This site asks a binder to cover nonpolar side chains set among charged ones, and to satisfy the backbone hydrogen bonds of a neighbouring strand. It lies on archaeal prefoldin subunit beta, and the binder is a nanobody. All structures and effects on binding described here come from computation rather than experiment.

Target sequence: MSQELPQDIQQKIRNFQVLQQNLQSLNEQKYSLEAQLKEITTAKEFLEKAPGEAKIFKSIGGLMVESAKDKAMVDLKENEEIISTRVKKLDLTIEKTKAKFEEMKNDINSSLKNRMG

Starting binder: QVQLVESGGGLVQPGGSLRLSCAASRSLSYYSIVGWYRQAPGKERESVASHGGLGFTAYADSVKGRFTISRDNAKNTVYLQMNSLKPEDTAVYYCTTRRAGSDEESWGQGTQVTVSS

Predicted complex (target, then binder):
Amino acid sequence: MSQELPQDIQQKIRNFQVLQQNLQSLNEQKYSLEAQLKEITTAKEFLEKAPGEAKIFKSIGGLMVESAKDKAMVDLKENEEIISTRVKKLDLTIEKTKAKFEEMKNDINSSLKNRMG
Amino acid sequence: QVQLVESGGGLVQPGGSLRLSCAASRSLSYYSIVGWYRQAPGKERESVASHGGLGFTAYADSVKGRFTISRDNAKNTVYLQMNSLKPEDTAVYYCTTRRAGSDEESWGQGTQVTVSS
């Protein structure tokens, strides 16, 4: 049995919940991009340490295609830069979203205190 | 510490096939580099096949086209499919894993492969 809150406070809570879901989604996107960066780092280390005589292959659609080490390294470095840039942009968005999240939380808390008070 | 247990070795005729398995005690991630080494009596241990991030693999020239490394991270298992086996492939085969950025490798106890008439 809950007391009915005023509509303006109910709307603030709904908006806060939407923002919370958005922040969750942004963090999931960042985690995915960071995982891709770790995979690229692993592949770069693997290629750098591979013996000069070893034959290098890349799996493409279930096929093993022989790969030139130098070309693969260039491609990996380019992909790394693209993903790193996306992470930096996402970090800025996450920071802005966190700030808005805290502002709405404080606003809701203030609204509740004023009604109790 | 990751524990590795190899299986699937045995005696096989020249031209035959074997599939080695390596079970890991912990999750294998995409930032783990896995590999197979072998050591014949009186010889130094040599790299046979390795699997890096993003589907990259490397093979010793002596086994290219005959051996295939793969891994199943959901089962925490690394495989080595060995086809067209030759007496020169007779050795103890070891599974290894190393995380990117680390110098420490985990090694299994090995499994014997004997190719003989």

Numbering is sequential along each chain and follows no antibody scheme. Initially, the binder's CDR2 pairs with the target strand from Lys55 to Ser59 and lies over the surface around target Phe46, while CDR1 and CDR3 meet the helix bearing that residue. Each step modifies the baseline, the best design so far.

If the binder takes on Y30D, S50T, Y59D and R98E, its engagement with the target is predicted to be impaired. Binder Asp30 and Glu98 form salt bridges with target Lys38 and Lys49, respectively. However, binder Asp59 loses the tyrosine's packing against target Phe57, and binder Thr50 only grazes target Phe46. Lost packing may outweigh the new charge pairs, and the starting design remains the baseline.

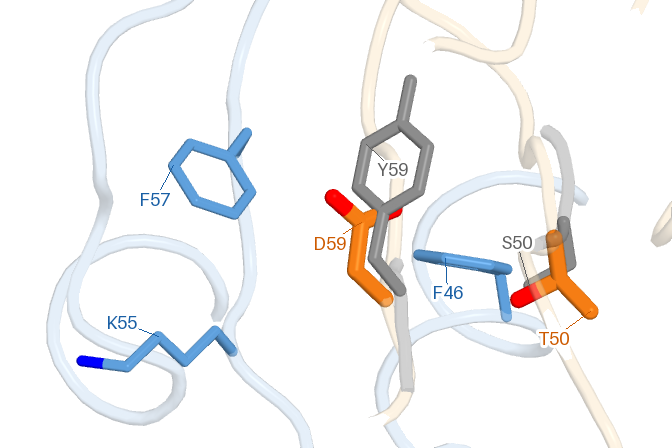
Y59D and S50T beside target Phe46, Lys55 and Phe57, with old side chains gray, new ones orange and target residues blue. Here and below, any dashes link polar atoms that lie close in one sampled model; the text follows the consensus of the predictions, so the two can differ.

With A58S and R98S, the predicted affinity for the target falls sharply, and no reliable complex emerges. In the baseline, binder Ala58 rests on target Phe46 and binder Arg98 forms a salt bridge with target Glu45. The serines would bring a hydroxyl to a nonpolar contact and remove that bridge, and either could be costly.

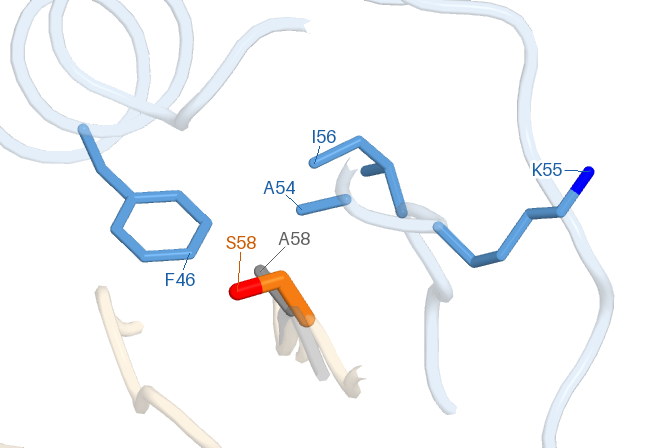
A58S near target Phe46, Ala54, Lys55 and Ile56.

The Y31H, L54I, F56V and A100H substitutions greatly reduce modelled affinity, leaving the binder's placement uncertain. Binder Phe56 had filled a pocket lined by target Ala43, Phe46, Leu47, Lys58, Ala72 and Leu76. Valine is probably too short to span it, although the other substitutions also alter side chains that lie against the target helix.

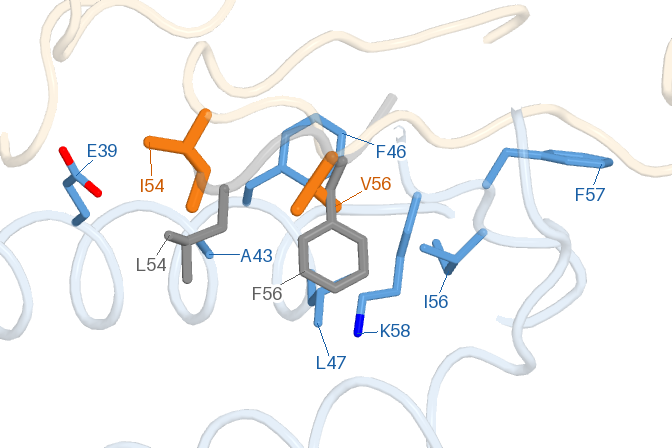
F56V and L54I among target Glu39, Ala43, Phe46, Leu47 and Lys58.

When S50T and G55L are put into the binder, computed affinity falls steeply and no dependable binding geometry remains. Binder Gly55 had made a backbone hydrogen bond with target Ser59, and binder Ser50 had touched target Phe46. Glycine permits backbone angles that leucine disfavors, so loop strain is possible, as is a poor fit of threonine.

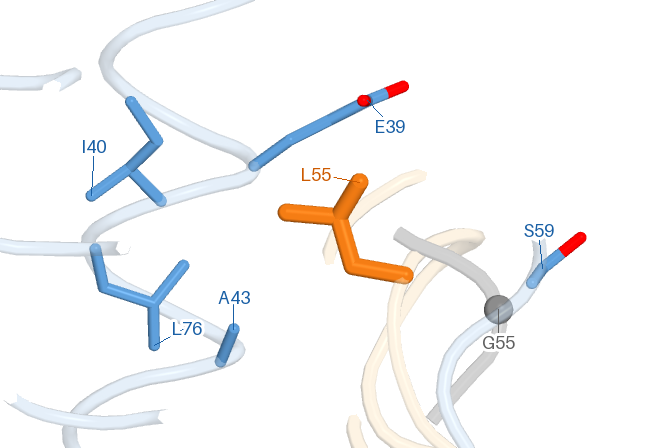
G55L near target Glu39, Ile40, Ala43, Ser59 and Leu76.

If the binder takes on Y31N and G53F, its engagement is expected to be severely impaired. The variant cannot be placed with confidence. Binder Tyr31 had leaned on target Lys38, while binder Gly53 had skimmed target Glu39, Thr42 and Ala43. A phenyl ring may find no room so near the helix.

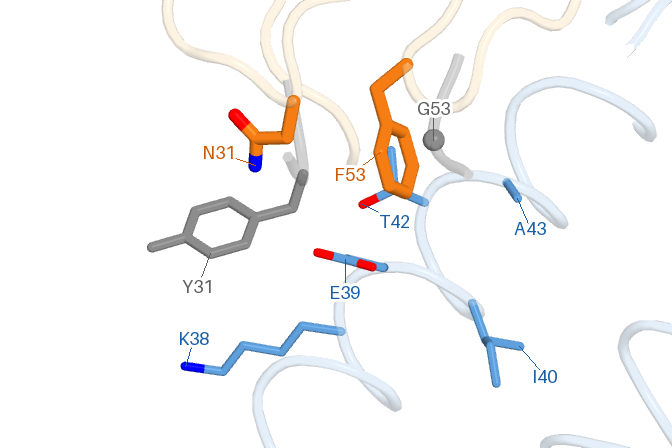
G53F and Y31N along target Lys38, Glu39, Thr42 and Ala43.

With I33M, G52M, G53H and G101L, predicted affinity drops far below the baseline, and the complex is unresolved. Binder Ile33 had packed against target Thr42 and Phe46, and the backbone of binder Gly101 had hydrogen-bonded to target Glu45. Replacing three glycines near the target helix with bulky residues plausibly prevents a close approach.

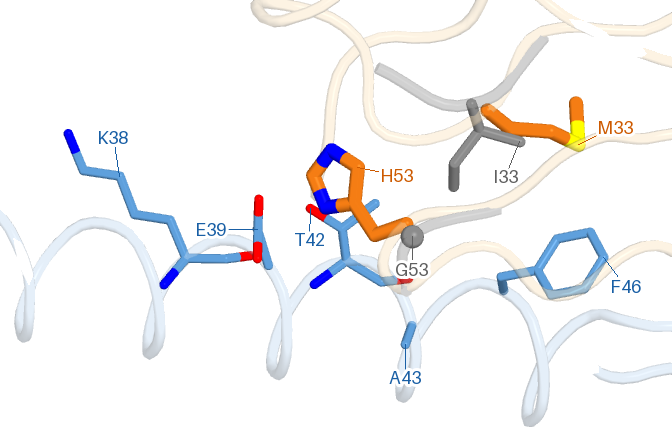
G53H and I33M, overlaid on the baseline pose, near target Glu39, Thr42, Ala43 and Phe46.

The L54S and F56I substitutions strongly reduce computed affinity and yield no trustworthy pose. Binder Leu54 had covered target Glu39, Ile40 and Ala43, next to the pocket holding binder Phe56. Serine offers little nonpolar surface and isoleucine lacks a broad ring, so both patches probably lose packing.

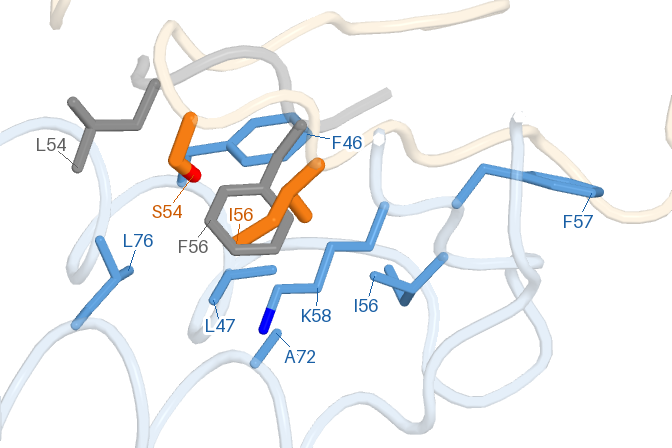
F56I and L54S with target Phe46, Leu47, Lys58, Ala72 and Leu76.

When L54S, G55S, R99L and A100G are introduced, modelled affinity falls heavily, with no settled arrangement of the chains. Binder Arg99 had no consistent partner on the target, but binder Ala100 had touched target Thr42. Trimming this alanine and binder Leu54 would remove helix contacts, and serine may restrict the backbone at binder position 55.

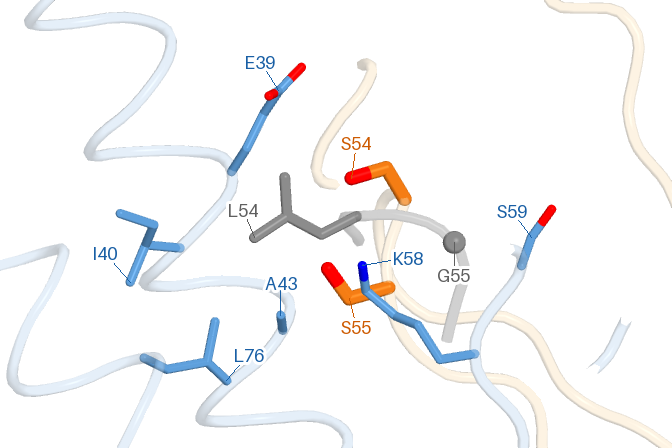
L54S and G55S, overlaid on the baseline pose, near target Glu39, Ile40, Lys58 and Ser59.

If the binder takes on F56Y and T57Y, its engagement is predicted to be enhanced, and this variant becomes the baseline. Binder Tyr56 keeps the phenylalanine's pocket contacts. Binder Tyr57 retains the backbone hydrogen bond to target Phe57 and the packing against target Met64, while binder Asp61 newly touches target Lys55. The larger side chains may cover the same partners more fully, but the nearly unchanged contacts do not establish the cause or which tyrosine matters.

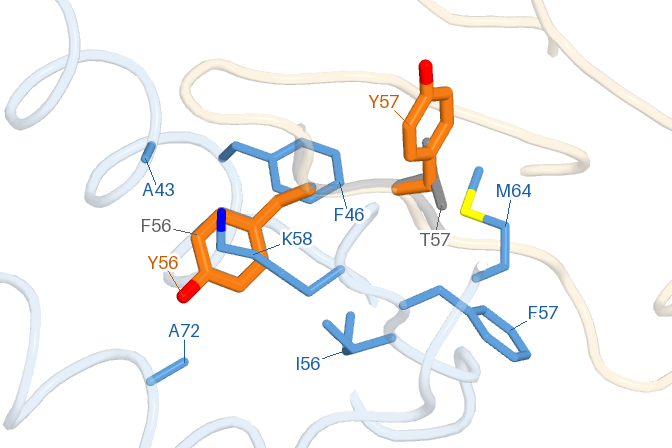
F56Y and T57Y with target Phe46, Phe57, Lys58, Met64 and Ala72.

With Y31W and R98Y, predicted affinity stays about where it was, and neither is carried forward. Binder Trp31 adds target Ala35 to the existing contacts with target Lys38 and Glu39. Binder Tyr98 trades the salt bridge to target Glu45 for a hydrogen bond, and packs against target Lys49 where arginine had placed a like charge. These gains and losses may cancel.

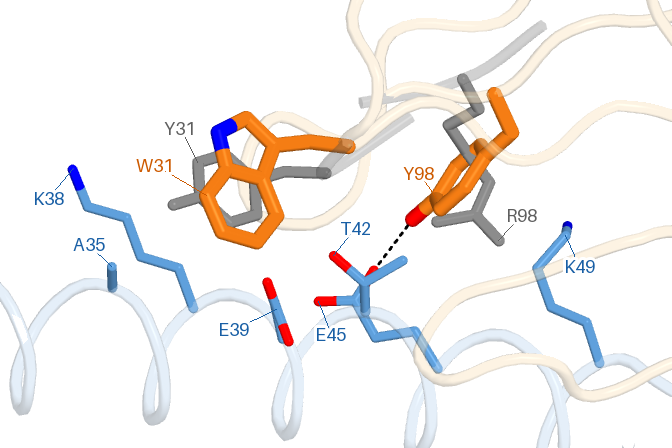
Y31W and R98Y beside target Ala35, Lys38, Glu39, Glu45 and Lys49.

The Y31R, G53Q, Y56S and G101L substitutions sharply reduce expected affinity, and the binder finds no clear position. Serine would leave the pocket of binder Tyr56 largely empty. Binder Arg31 would also bring positive charge near target Lys38, and two helix-facing glycines gain bulk, so several causes are plausible.

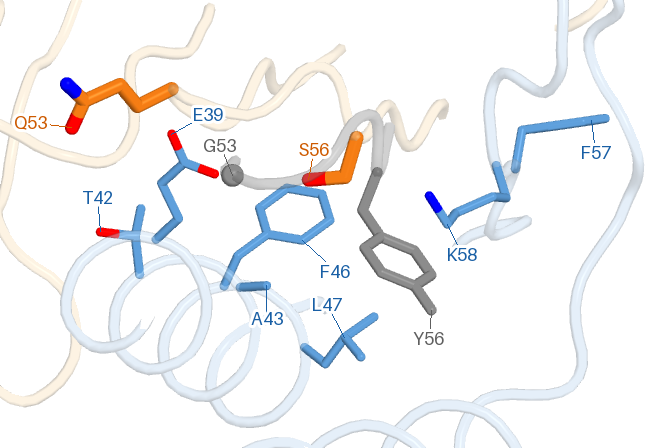
Y56S and G53Q, overlaid on the baseline pose, near target Glu39, Thr42, Phe46 and Leu47.

When Y30L, L54P, Y59I and G101S are put into the binder, computed affinity falls. Binder Pro54 still touches target Glu39 but loses target Ile40 and Ala43, along with a backbone hydrogen bond to target Lys58. Binder Ser101 loses the hydrogen bond to target Glu45. These losses are the likelier causes, since binder Ile59 keeps the strand contacts and binder position 30 has no stable contact before or after.

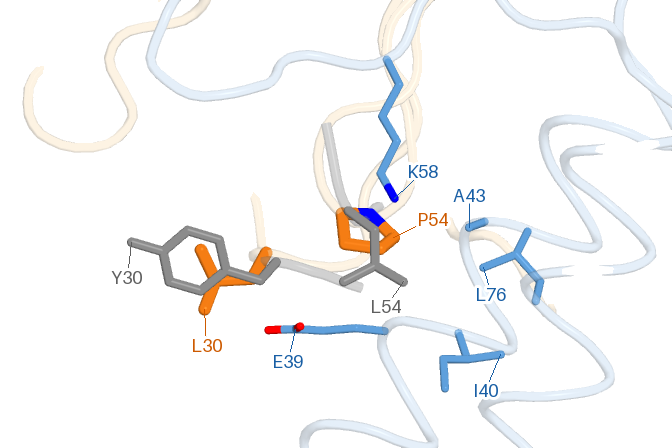
L54P and Y30L with target Glu39, Ile40, Ala43, Lys58 and Leu76.

If the binder takes on S50I and G53K, its modelled engagement is greatly impaired, with no credible complex to inspect. Binder Ser50 had sat against target Phe46 and binder Gly53 close to the same helix. Both replacements add volume where space may be scarce.

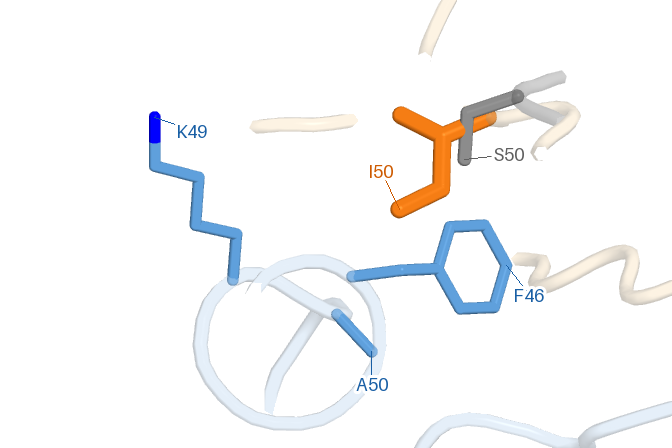
S50I beside target Phe46, Lys49 and Ala50.

With Y31A, Y57P, Y59K and A100G, predicted affinity falls steeply and the binding mode is undefined. Binder Tyr57 and Tyr59 had paired through their backbones with target Phe57 and Lys55, respectively. Proline has no amide hydrogen and suits strands poorly, so it may break this pairing, while the other substitutions remove packing surface.

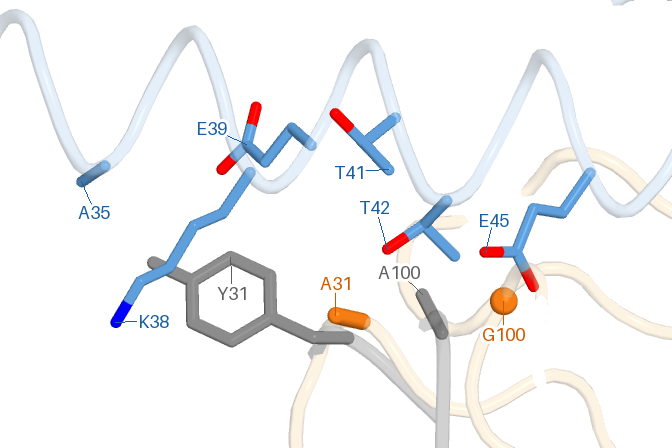
Y31A and A100G, overlaid on the baseline pose, near target Lys38, Glu39, Thr42 and Glu45.

The Y56R and G101A substitutions greatly reduce computed affinity, leaving no convincing pose. Arginine would put a charge where binder Tyr56 had packed among target Phe46, Leu47 and Lys58, probably an unfavorable setting. Alanine might also disturb the backbone hydrogen bond from binder position 101 to target Glu45.

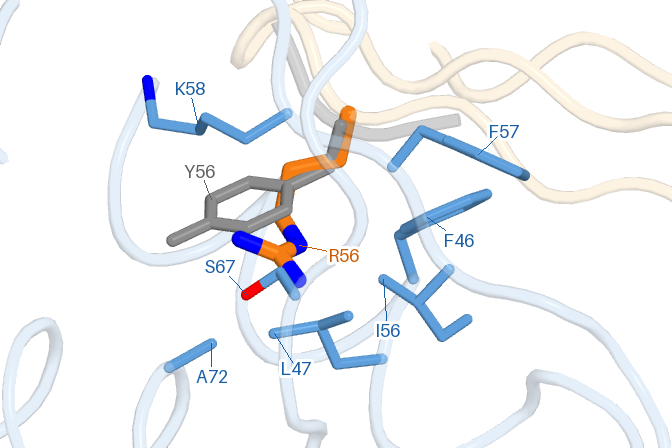
Y56R, overlaid on the baseline pose, among target Phe46, Leu47, Lys58 and Ala72.

When S50E, G55Y, Y56I and Y57F are introduced, expected affinity falls sharply. Binder Tyr55 keeps the backbone bond to target Ser59 and adds a hydrogen bond to target Asn79, and binder Phe57 preserves the tyrosine's contacts. However, binder Ile56 no longer reaches target Ala72 or Leu76, and binder Glu50 sets an acidic side chain against target Phe46. An underfilled pocket and a poorly solvated charge could both contribute.

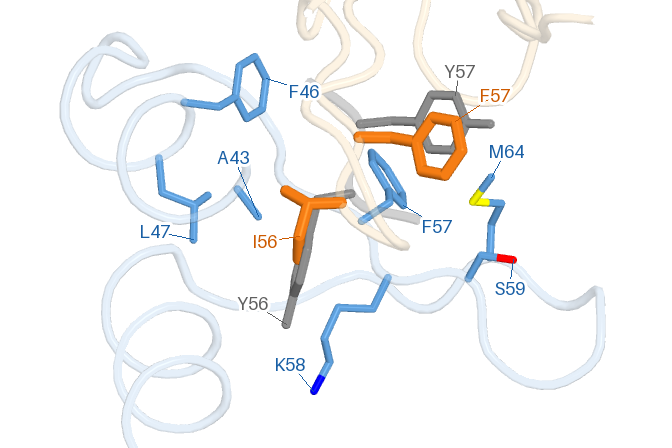
Y56I and Y57F with target Ala43, Phe46, Leu47, Phe57 and Met64.

If the binder takes on Y56M and Y57T, its engagement is predicted to be impaired. Binder Met56 retains target Phe46, Leu47 and Lys58 but loses target Ala72 and Leu76. Binder Thr57 loses target Met64, and binder Gly55 loses its bond to target Ser59. Because threonine reaches that methionine in the starting design, losing the neighbouring ring may loosen the whole segment.

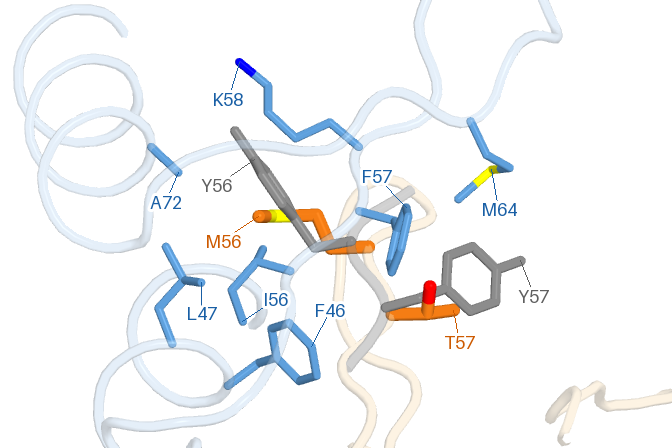
Y56M and Y57T with target Phe46, Leu47, Lys58, Met64 and Ala72.

With S50I, G53S, R98G and G101D, modelled affinity drops heavily and no reliable structure results. The salt bridge from binder Arg98 to target Glu45 is removed, and binder Asp101 would place a like charge near that glutamate. Crowding at binder positions 50 and 53 may add to the penalty.

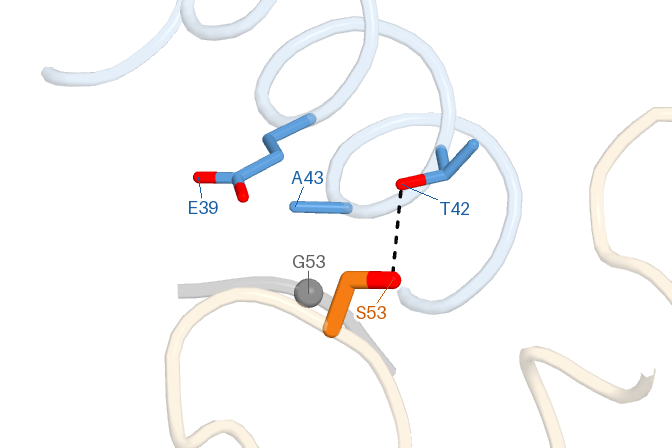
G53S beside target Glu39, Thr42 and Ala43.

The Y31T, S50G, L54K and A58I substitutions enhance predicted affinity, and all are carried forward. Binder Ile58 extends beyond the alanine's contact with target Phe46 to target Ala50, Ala54 and Ile56. Binder Lys54 keeps the leucine's contacts and adds target Leu76, presumably using its long hydrocarbon stem. Binder Gly50 and Thr31 only brush the target, while binder Tyr30 settles against target Ala35 and Lys38. Binder Lys64 exchanges its contact with target Lys55 for a salt bridge to target Glu66, and binder Tyr56 loses target Ala43. Broader nonpolar packing plausibly explains the gain, though no substitution is isolated.

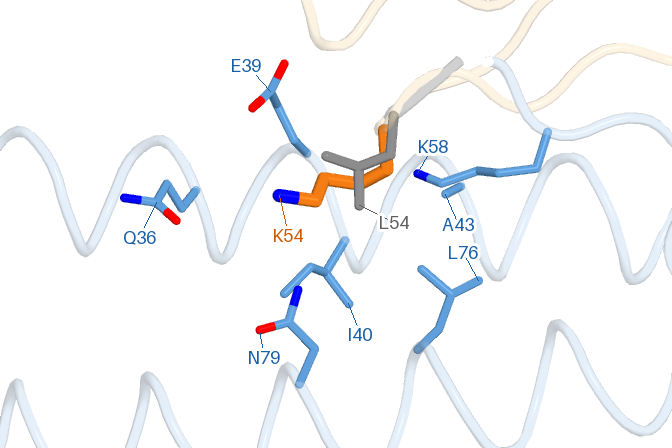
L54K among target Glu39, Ile40, Ala43, Lys58 and Leu76.

The best design overall carries Y31T, S50G, L54K, F56Y, T57Y and A58I. It is predicted to bind far better than the starting design, with moderate confidence in the modelled interface.

Final binder: QVQLVESGGGLVQPGGSLRLSCAASRSLSYTSIVGWYRQAPGKERESVAGHGGKGYYIYADSVKGRFTISRDNAKNTVYLQMNSLKPEDTAVYYCTTRRAGSDEESWGQGTQVTVSS

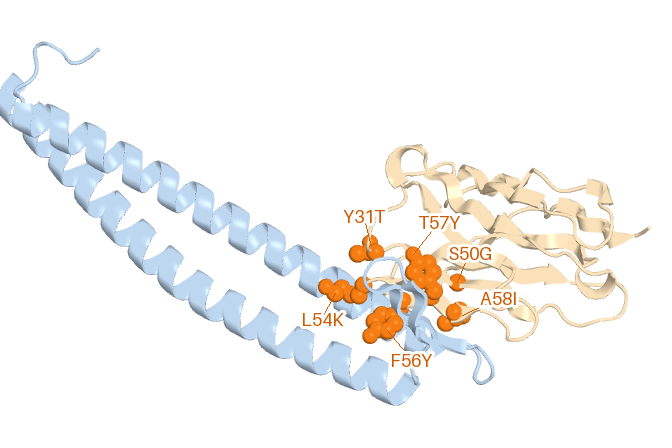
The final complex, with the target pale blue, the binder pale orange and side chains that differ from the start as orange spheres.

The predictions favor an interface carried by CDR2, with binder Gly55, Tyr57 and Tyr59 pairing through their backbones with target Ser59, Phe57 and Lys55. They favor an aromatic ring at binder position 56 that reaches target Ala72 and Leu76, a side chain with a substantial hydrocarbon portion at 54, and a nonpolar one such as isoleucine at 58. Near the target helix, they favor a small residue at binder position 50 and glycine at 53 and 101. Binder position 31 accepts varied sizes, and arginine or tyrosine at 98 can engage target Glu45.

Because the substitutions come in groups, these preferences are inferences. The computed outcomes argue against small, aliphatic or charged residues at binder position 56, proline within the contacting stretch of CDR2, added bulk at the interface glycines, and salt bridges gained at the expense of packing.